# Designing a minibinder for a Maribacter deaminase

The target is a putative cytosine/adenosine deaminase from Maribacter sp.

Target sequence: MQSAQNNLNMVNHDFYMAKCIQLAEEAKQNGNTPVGALIVSKDEILGIGRENTRSKKDITRHAEIEAIQNALKKVKSLKGAILYTTHEPCVMCSYVIRHYEIGTVVFGLRSKYIGGKSSEFNLLETENIPIWSQPPSFIEGVLVKECQQLSINN

Starting binder sequence: GEEDLERFLRRLRKYKKEQKEEMPEAKKLYKKVAKRRREEGEVSEEESEEMLEEFEEGQEKQMIAEMRRMIRDFFKKEGLPISEEEIEEIIRQ

Predicted starting complex, target first:
Amino acid sequence: MQSAQNNLNMVNHDFYMAKCIQLAEEAKQNGNTPVGALIVSKDEILGIGRENTRSKKDITRHAEIEAIQNALKKVKSLKGAILYTTHEPCVMCSYVIRHYEIGTVVFGLRSKYIGGKSSEFNLLETENIPIWSQPPSFIEGVLVKECQQLSINN
Amino acid sequence: GEEDLERFLRRLRKYKKEQKEEMPEAKKLYKKVAKRRREEGEVSEEESEEMLEEFEEGQEKQMIAEMRRMIRDFFKKEGLPISEEEIEEIIRQ
């Protein structure tokens, strides 16, 4: 059984992931893949994103990309920021995450095929690109049970 | 002018009122998570109540942070100085 202190530390991640899950449900309601994302820095939400690829007819409209783009409207740098997302970022989003020097990536579910951390296309952890900074830190499985429900229940 | 400030302040108060109902499905989900964890023995009853209180505090913190940004943006756009104390006073209203 986890201590009360461990549960209190996880509450901040759960708080943000619960919001990501609501954003994912909203994406689903609009006919898109149920993915939601947030950018957080210094305990402030700087950007939110919903998966919008079908609604916008634009394969680049992933939740992570929208959250990053919206955060950049408020600040000039995302270096060290935290990305929360319901699903492991794909390779496209992984490039963008590394480019903007996101410091921590928190997600619920792994992506089966082109996940940027868990697949053979691991851009999120590579140290082989000399112009990129250190990889982000990772926290997986946050509200994973609730994230699993996004694909099972309409 | 004074009319622009009053209009801004009305917009700010409207925003504050609306934010109390921000993301209601996330709040419902968080309550379900707290209940599940209590029922599964992962947290005590007291810990479950603390989770819900921290959610409410998080919601208020996000609202206040955005209000500060709105106030700073308005005064910067108008070319007017504002102190942190004045910002906090506006938020309290």

All structures and binding outcomes here are predictions, untested by experiment.

Candidate 1. Swapping the binder's Met23 to Tyr, Pro24 to His, Arg36 to Asp and Glu42 to Trp is computed to be strongly unfavorable. In the starting design, Met23 rests against target Lys19, Gln22 and Leu23, and Arg36 forms a salt bridge with target Glu146. Asp36 might repel that glutamate, but the variant cannot be placed reliably, so its contacts are unknown. The starting design remains the current lead.

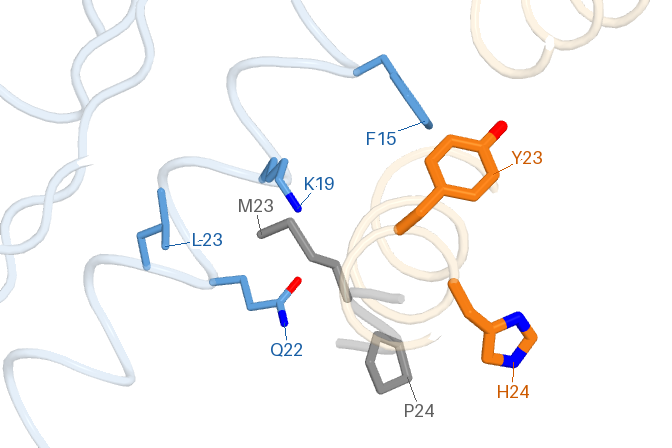
Met23 to Tyr and Pro24 to His near target Lys19, Gln22 and Leu23, with old side chains gray, new ones orange and target residues blue. Dashes in these pictures mark polar contacts in a single prediction; the text counts only contacts that most of the models share.

Candidate 2. With Ala26 to Thr, Leu29 to Tyr, Val33 to Arg and Glu50 to Ile, the design is far less likely to bind, by the model. Binder Ala26, Leu29 and Val33 cover a strip that includes the target's nonpolar Ala18, Ile21 and Leu143, while Glu50 has no lasting contact. Larger, more polar residues may fit this strip poorly, though no dependable structure emerges to show it.

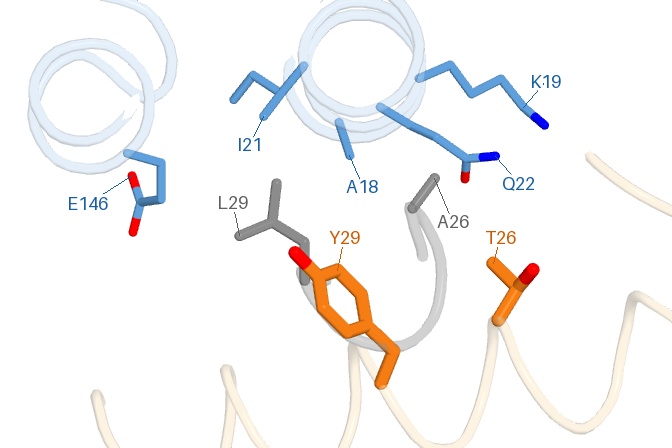
Ala26 to Thr and Leu29 to Tyr, overlaid on the earlier pose, near target Ala18, Ile21 and Glu146.

Candidate 3. The single swap Gln62 to Ser is computed to be favorable. Glutamine on the binder's second helix presses against target Ile45, whereas serine only grazes target Asp43 and Ile45. A small side chain may ease crowding, although the contacts alone do not explain the gain. This becomes the current lead, and Ser62 is carried forward.

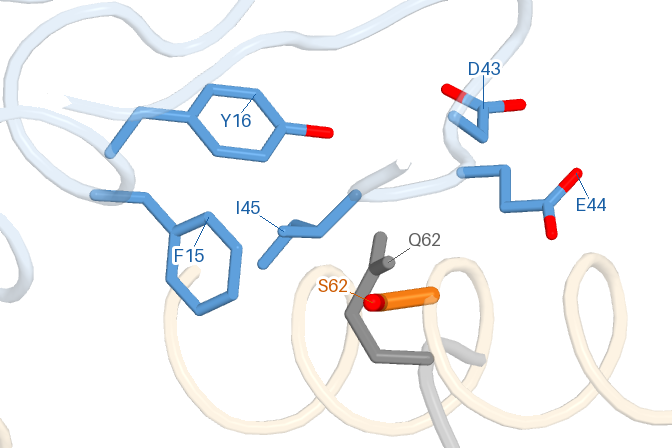
Gln62 to Ser beside target Asp43, Glu44 and Ile45.

Candidate 4. Changing Gln59 to Ala makes the design much less likely to bind, by the model. Alanine still touches target Phe15 but cannot keep glutamine's hydrogen bond to target Lys19. Backbone hydrogen bonds from binder Glu25 and Ala26 to target Gln22 also disappear, suggesting that Gln59 helps seat the neighboring first helix.

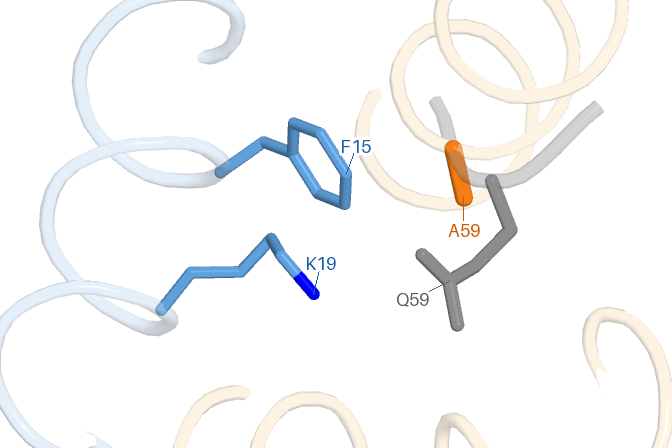
Gln59 to Ala with target Phe15 and Lys19.

Candidate 5. Together, Tyr30 to Phe, Glu40 to Arg, Glu66 to Gln and Arg69 to His are computed to be highly unfavorable. Phe30 lacks the hydroxyl that bonds to target Asn12. The other swaps remove salt bridges to target Lys145, Lys74 and Glu44, respectively, and the binder settles in a different orientation. Losing so much polar pairing plausibly unseats it, but no swap can be singled out.

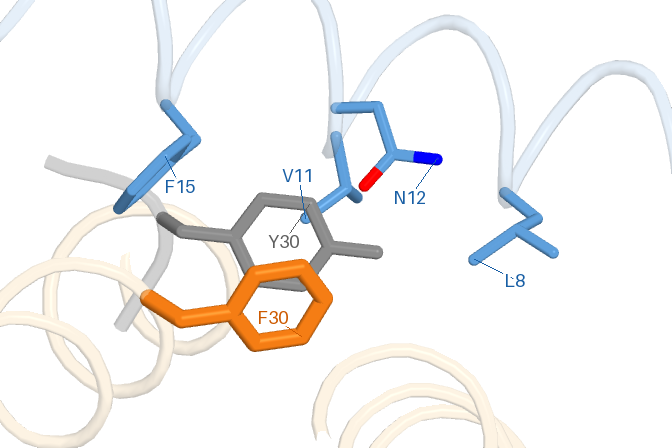
Tyr30 to Phe near target Val11, Asn12 and Phe15, with the old binder overlaid on the new pose.

Candidate 6. The swaps are Ala26 to Leu, Gly58 to Asn, Ser62 to Glu and Ala65 to Leu, and the result is computed to be unfavorable. Asn58 and Glu62 gain hydrogen bonds to target Asn12 and Tyr16, respectively. However, Leu26 loses the backbone bond to target Gln22, Leu65 gives up alanine's close fit against target Asp43 and Glu44, and binder Met23 loses its packing. These losses may outweigh the new bonds.

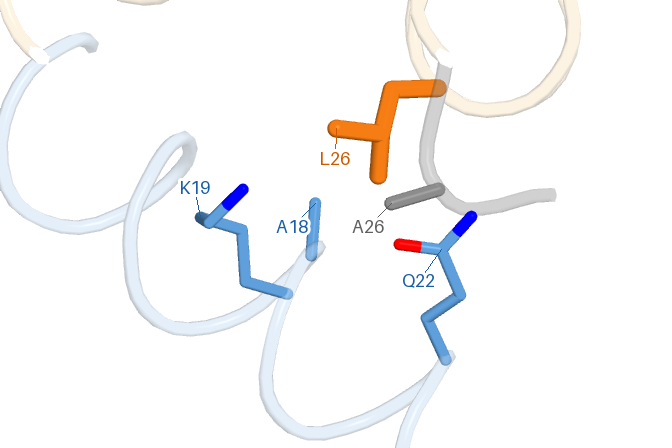
Ala26 to Leu beside target Ala18, Lys19 and Gln22.

Candidate 7. On its own, Ala26 to Leu leaves the design less likely to bind, by the model. Leucine lies against target Ala18, Lys19 and Gln22, but the backbone bond to Gln22 and the packing of binder Met23 are again lost. In this sequence background, the extra bulk may displace that part of the first helix without enough compensation.

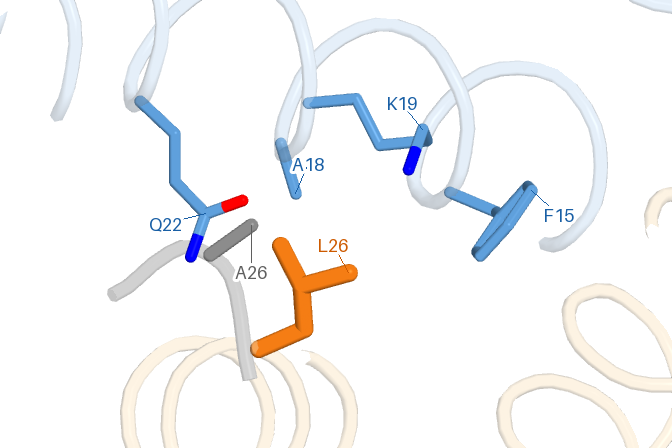
Ala26 to Leu among target Phe15, Ala18, Lys19 and Gln22.

Candidate 8. Combining Glu42 to Lys, Glu54 to Gln, Lys61 to Asn and Arg69 to Lys is computed to be strongly unfavorable. The charge reversal at binder position 42 removes a salt bridge to target Lys145, and Asn61 loses touch with target Asp43. Lys69 still meets target Glu44 but forms no salt bridge, so keeping a charge does not guarantee keeping its partner. The binder shifts, and Gln54's new contact with target Val11 apparently cannot make up the difference.

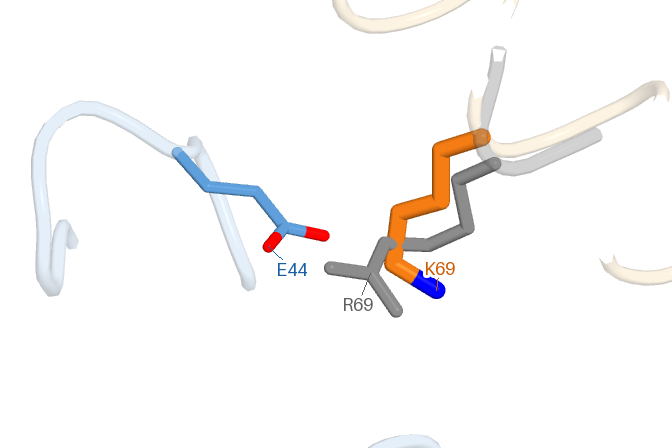
Arg69 to Lys beside target Glu44, with the old binder overlaid on the new pose.

Candidate 9. A design carrying Gln59 to Ala, Ala65 to Leu, Glu66 to Gln and Ile90 to Leu is, by the model, far less likely to bind. Ala59 drops the hydrogen bond to target Lys19, and Gln66 drops the salt bridge to target Lys74. Leu65 keeps alanine's partners, and binder position 90 stays out of the interface. Given candidate 4, Ala59 could account for much of the decline.

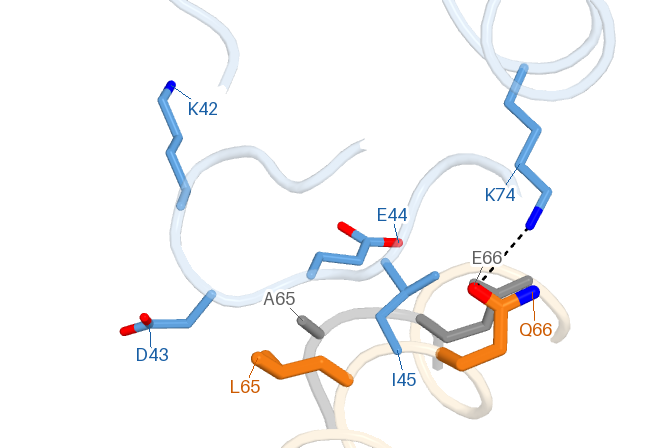
Ala65 to Leu and Glu66 to Gln near target Asp43, Glu44 and Lys74.

Candidate 10. Ala34 to Leu, with nothing else changed, is computed to be very unfavorable. Neither residue makes lasting contact with the target, so direct contacts do not explain this. Elsewhere, binder Met23 loses its packing while binder Arg37 and Met51 reach target Met10. One possibility is that leucine alters how the binder's own helices fit together.

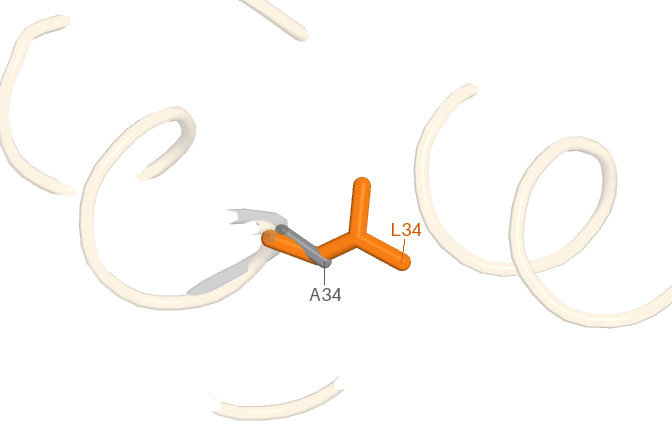
Ala34 to Leu, with the old binder overlaid on the new pose and no target residue near enough to draw.

Candidate 11. After Glu22 to Met, Pro24 to Glu, Tyr30 to Phe and Arg36 to Lys, the design is much less likely to bind, by the model. In the current lead, binder Glu22 and Pro24 only brush the target, while Tyr30 bonds to target Asn12 and Arg36 pairs with target Glu146. Disturbing those polar links could matter, but the variant's placement is too uncertain to tell.

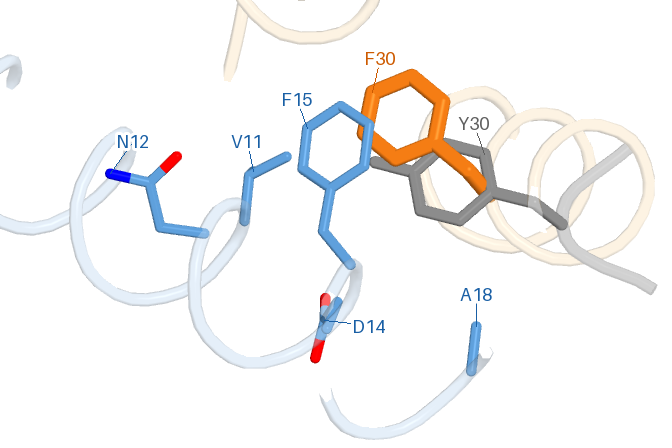
Tyr30 to Phe near target Asn12, Asp14 and Phe15.

Candidate 12. The combination of Ala26 to Leu, Glu54 to Leu, Gly58 to Lys and Glu66 to Gln is computed to be favorable. Where Glu54 hardly reaches target Asn12, Leu54 covers the target's hydrophobic Leu8 and Val11. Gly58 only skims target Phe15, but Lys58 lies along target Asn12, Phe15 and Tyr16, hydrogen bonds to Tyr16 and forms a salt bridge with target Asp43. Lysine suits such a site because its hydrocarbon stem can rest on aromatic rings while its charged tip reaches an acid.

Gln66 loses the bridge to target Lys74, and binder Met23 loses its packing, while binder Gln19 and Glu22 gain polar links to target Lys19. Leu26 again meets target Ala18, Lys19 and Gln22. Since it is computed to be unfavorable alone, Leu54 and Lys58 are the likelier sources of the gain, though neither is introduced separately. All four swaps pass into the current lead.

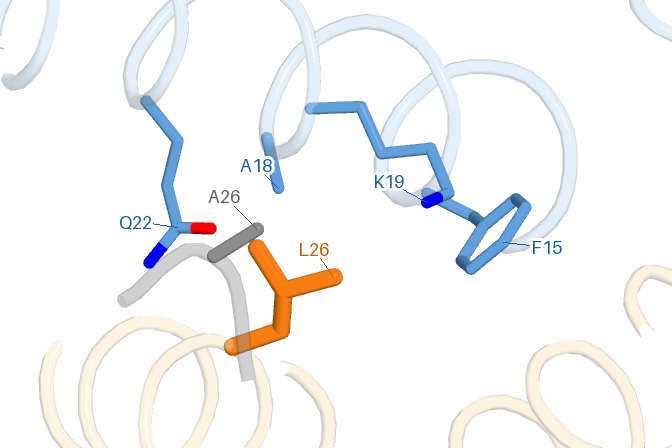
Ala26 to Leu with target Phe15, Ala18, Lys19 and Gln22.

Candidate 13. Swapping Phe55 to Leu is computed to be unfavorable. Phenylalanine spans target Val11, Phe15 and Ala18, on successive turns of one helix, whereas leucine falls short of Ala18. Binder Lys58 also loses its contact with target Asn12. The broad aromatic ring probably fills this surface better.

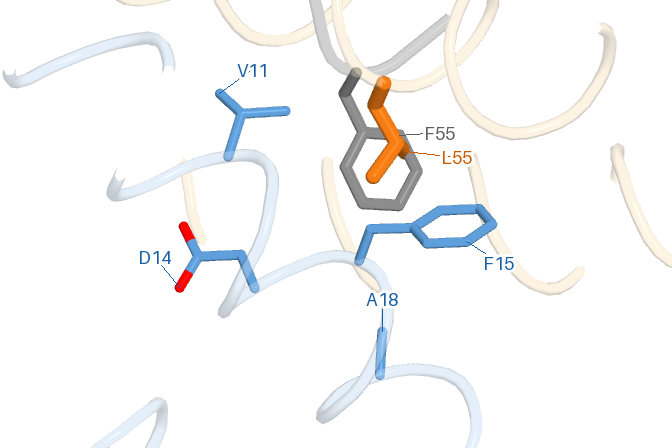
Phe55 to Leu beside target Val11, Phe15 and Ala18.

Candidate 14. With Tyr30 to Phe, Val33 to His, Met51 to Phe and Ala65 to Val, the design is about as likely to bind as the current lead, by the model. Phe30 loses the hydrogen bond that tyrosine now makes to target Asp14, His33 loses target Glu146, and Phe51 loses target Met10. The salt bridges of binder Arg37 and Glu40 also go. In return, Val65 fits more closely against target Glu44, and binder Arg69 bonds to the backbone of target Lys74. Gains and losses may cancel, and the swaps are not kept.

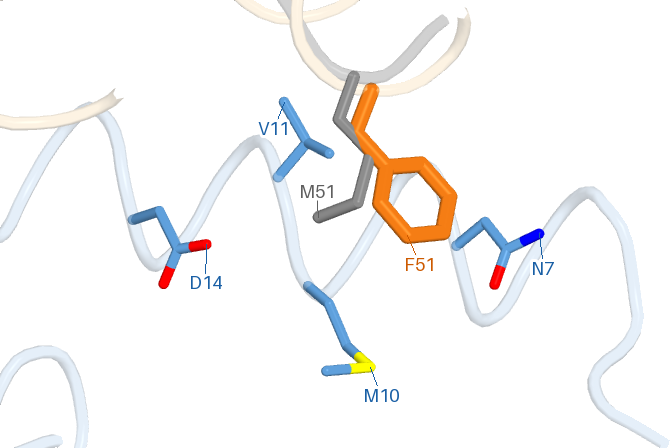
Met51 to Phe near target Asn7, Met10 and Val11.

Candidate 15. Leu54 to Tyr makes the design less likely to bind, by the model. Tyrosine keeps the contacts with target Leu8 and Val11 and adds a hydrogen bond to target Asn12, so the local contacts do not explain the decline. Farther away, binder Gln19 and Glu22 lose their links to target Lys19, and binder Leu26 leaves target Ala18. The larger ring may nudge the binder out of position.

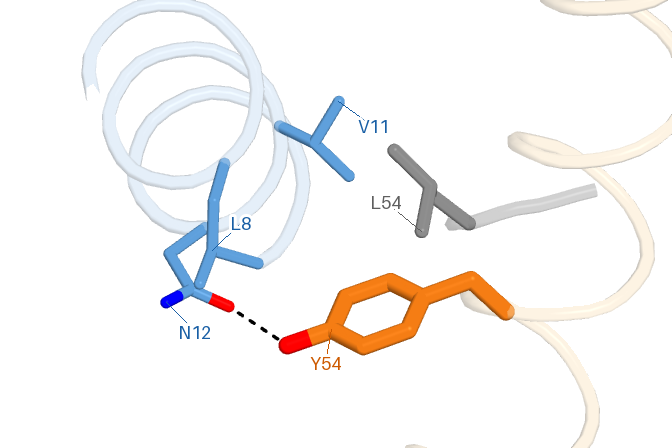
Leu54 to Tyr beside target Leu8, Val11 and Asn12.

The best design overall is candidate 12, which carries Ala26 to Leu, Glu54 to Leu, Gly58 to Lys, Gln62 to Ser and Glu66 to Gln. By the model, it is far more likely to bind than the starting design, and its interface is predicted with confidence.

Final binder sequence: GEEDLERFLRRLRKYKKEQKEEMPELKKLYKKVAKRRREEGEVSEEESEEMLELFEEKQEKSMIAQMRRMIRDFFKKEGLPISEEEIEEIIRQ

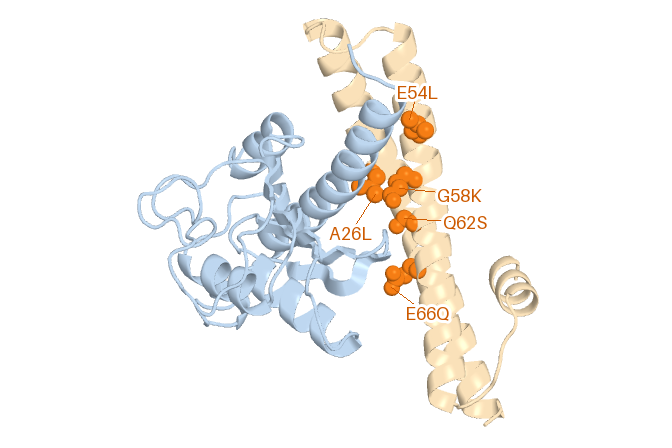
The whole final complex, with the target pale blue, the binder pale orange and side chains that differ from the start as orange spheres.

The predictions favor a binder that covers the target's helical face from Asn7 to Gln22 with hydrophobic side chains. On the binder's second helix, that means Met51, leucine over tyrosine at 54 and phenylalanine over leucine at 55. Beside these, they favor a long, positive Lys58 reaching target Tyr16 and Asp43, glutamine over alanine at 59, and a small serine at 62. The first helix adds Leu29, Tyr30 and Val33, with Leu26 supported only alongside its companion swaps.

Around this core, the favored design matches charges: binder Glu22 with target Lys19, Arg36 with target Glu146, Arg37 with target Asp14, Glu40 with target Lys145, and Arg69 with target Glu44. The predictions argue against leucine at binder position 34, even though it lies outside the interface. More tentatively, because the swaps come in groups, they argue against reversing the binder charges that face target Lys145 and Glu146, and against placing large polar residues at binder positions 29 and 33 together.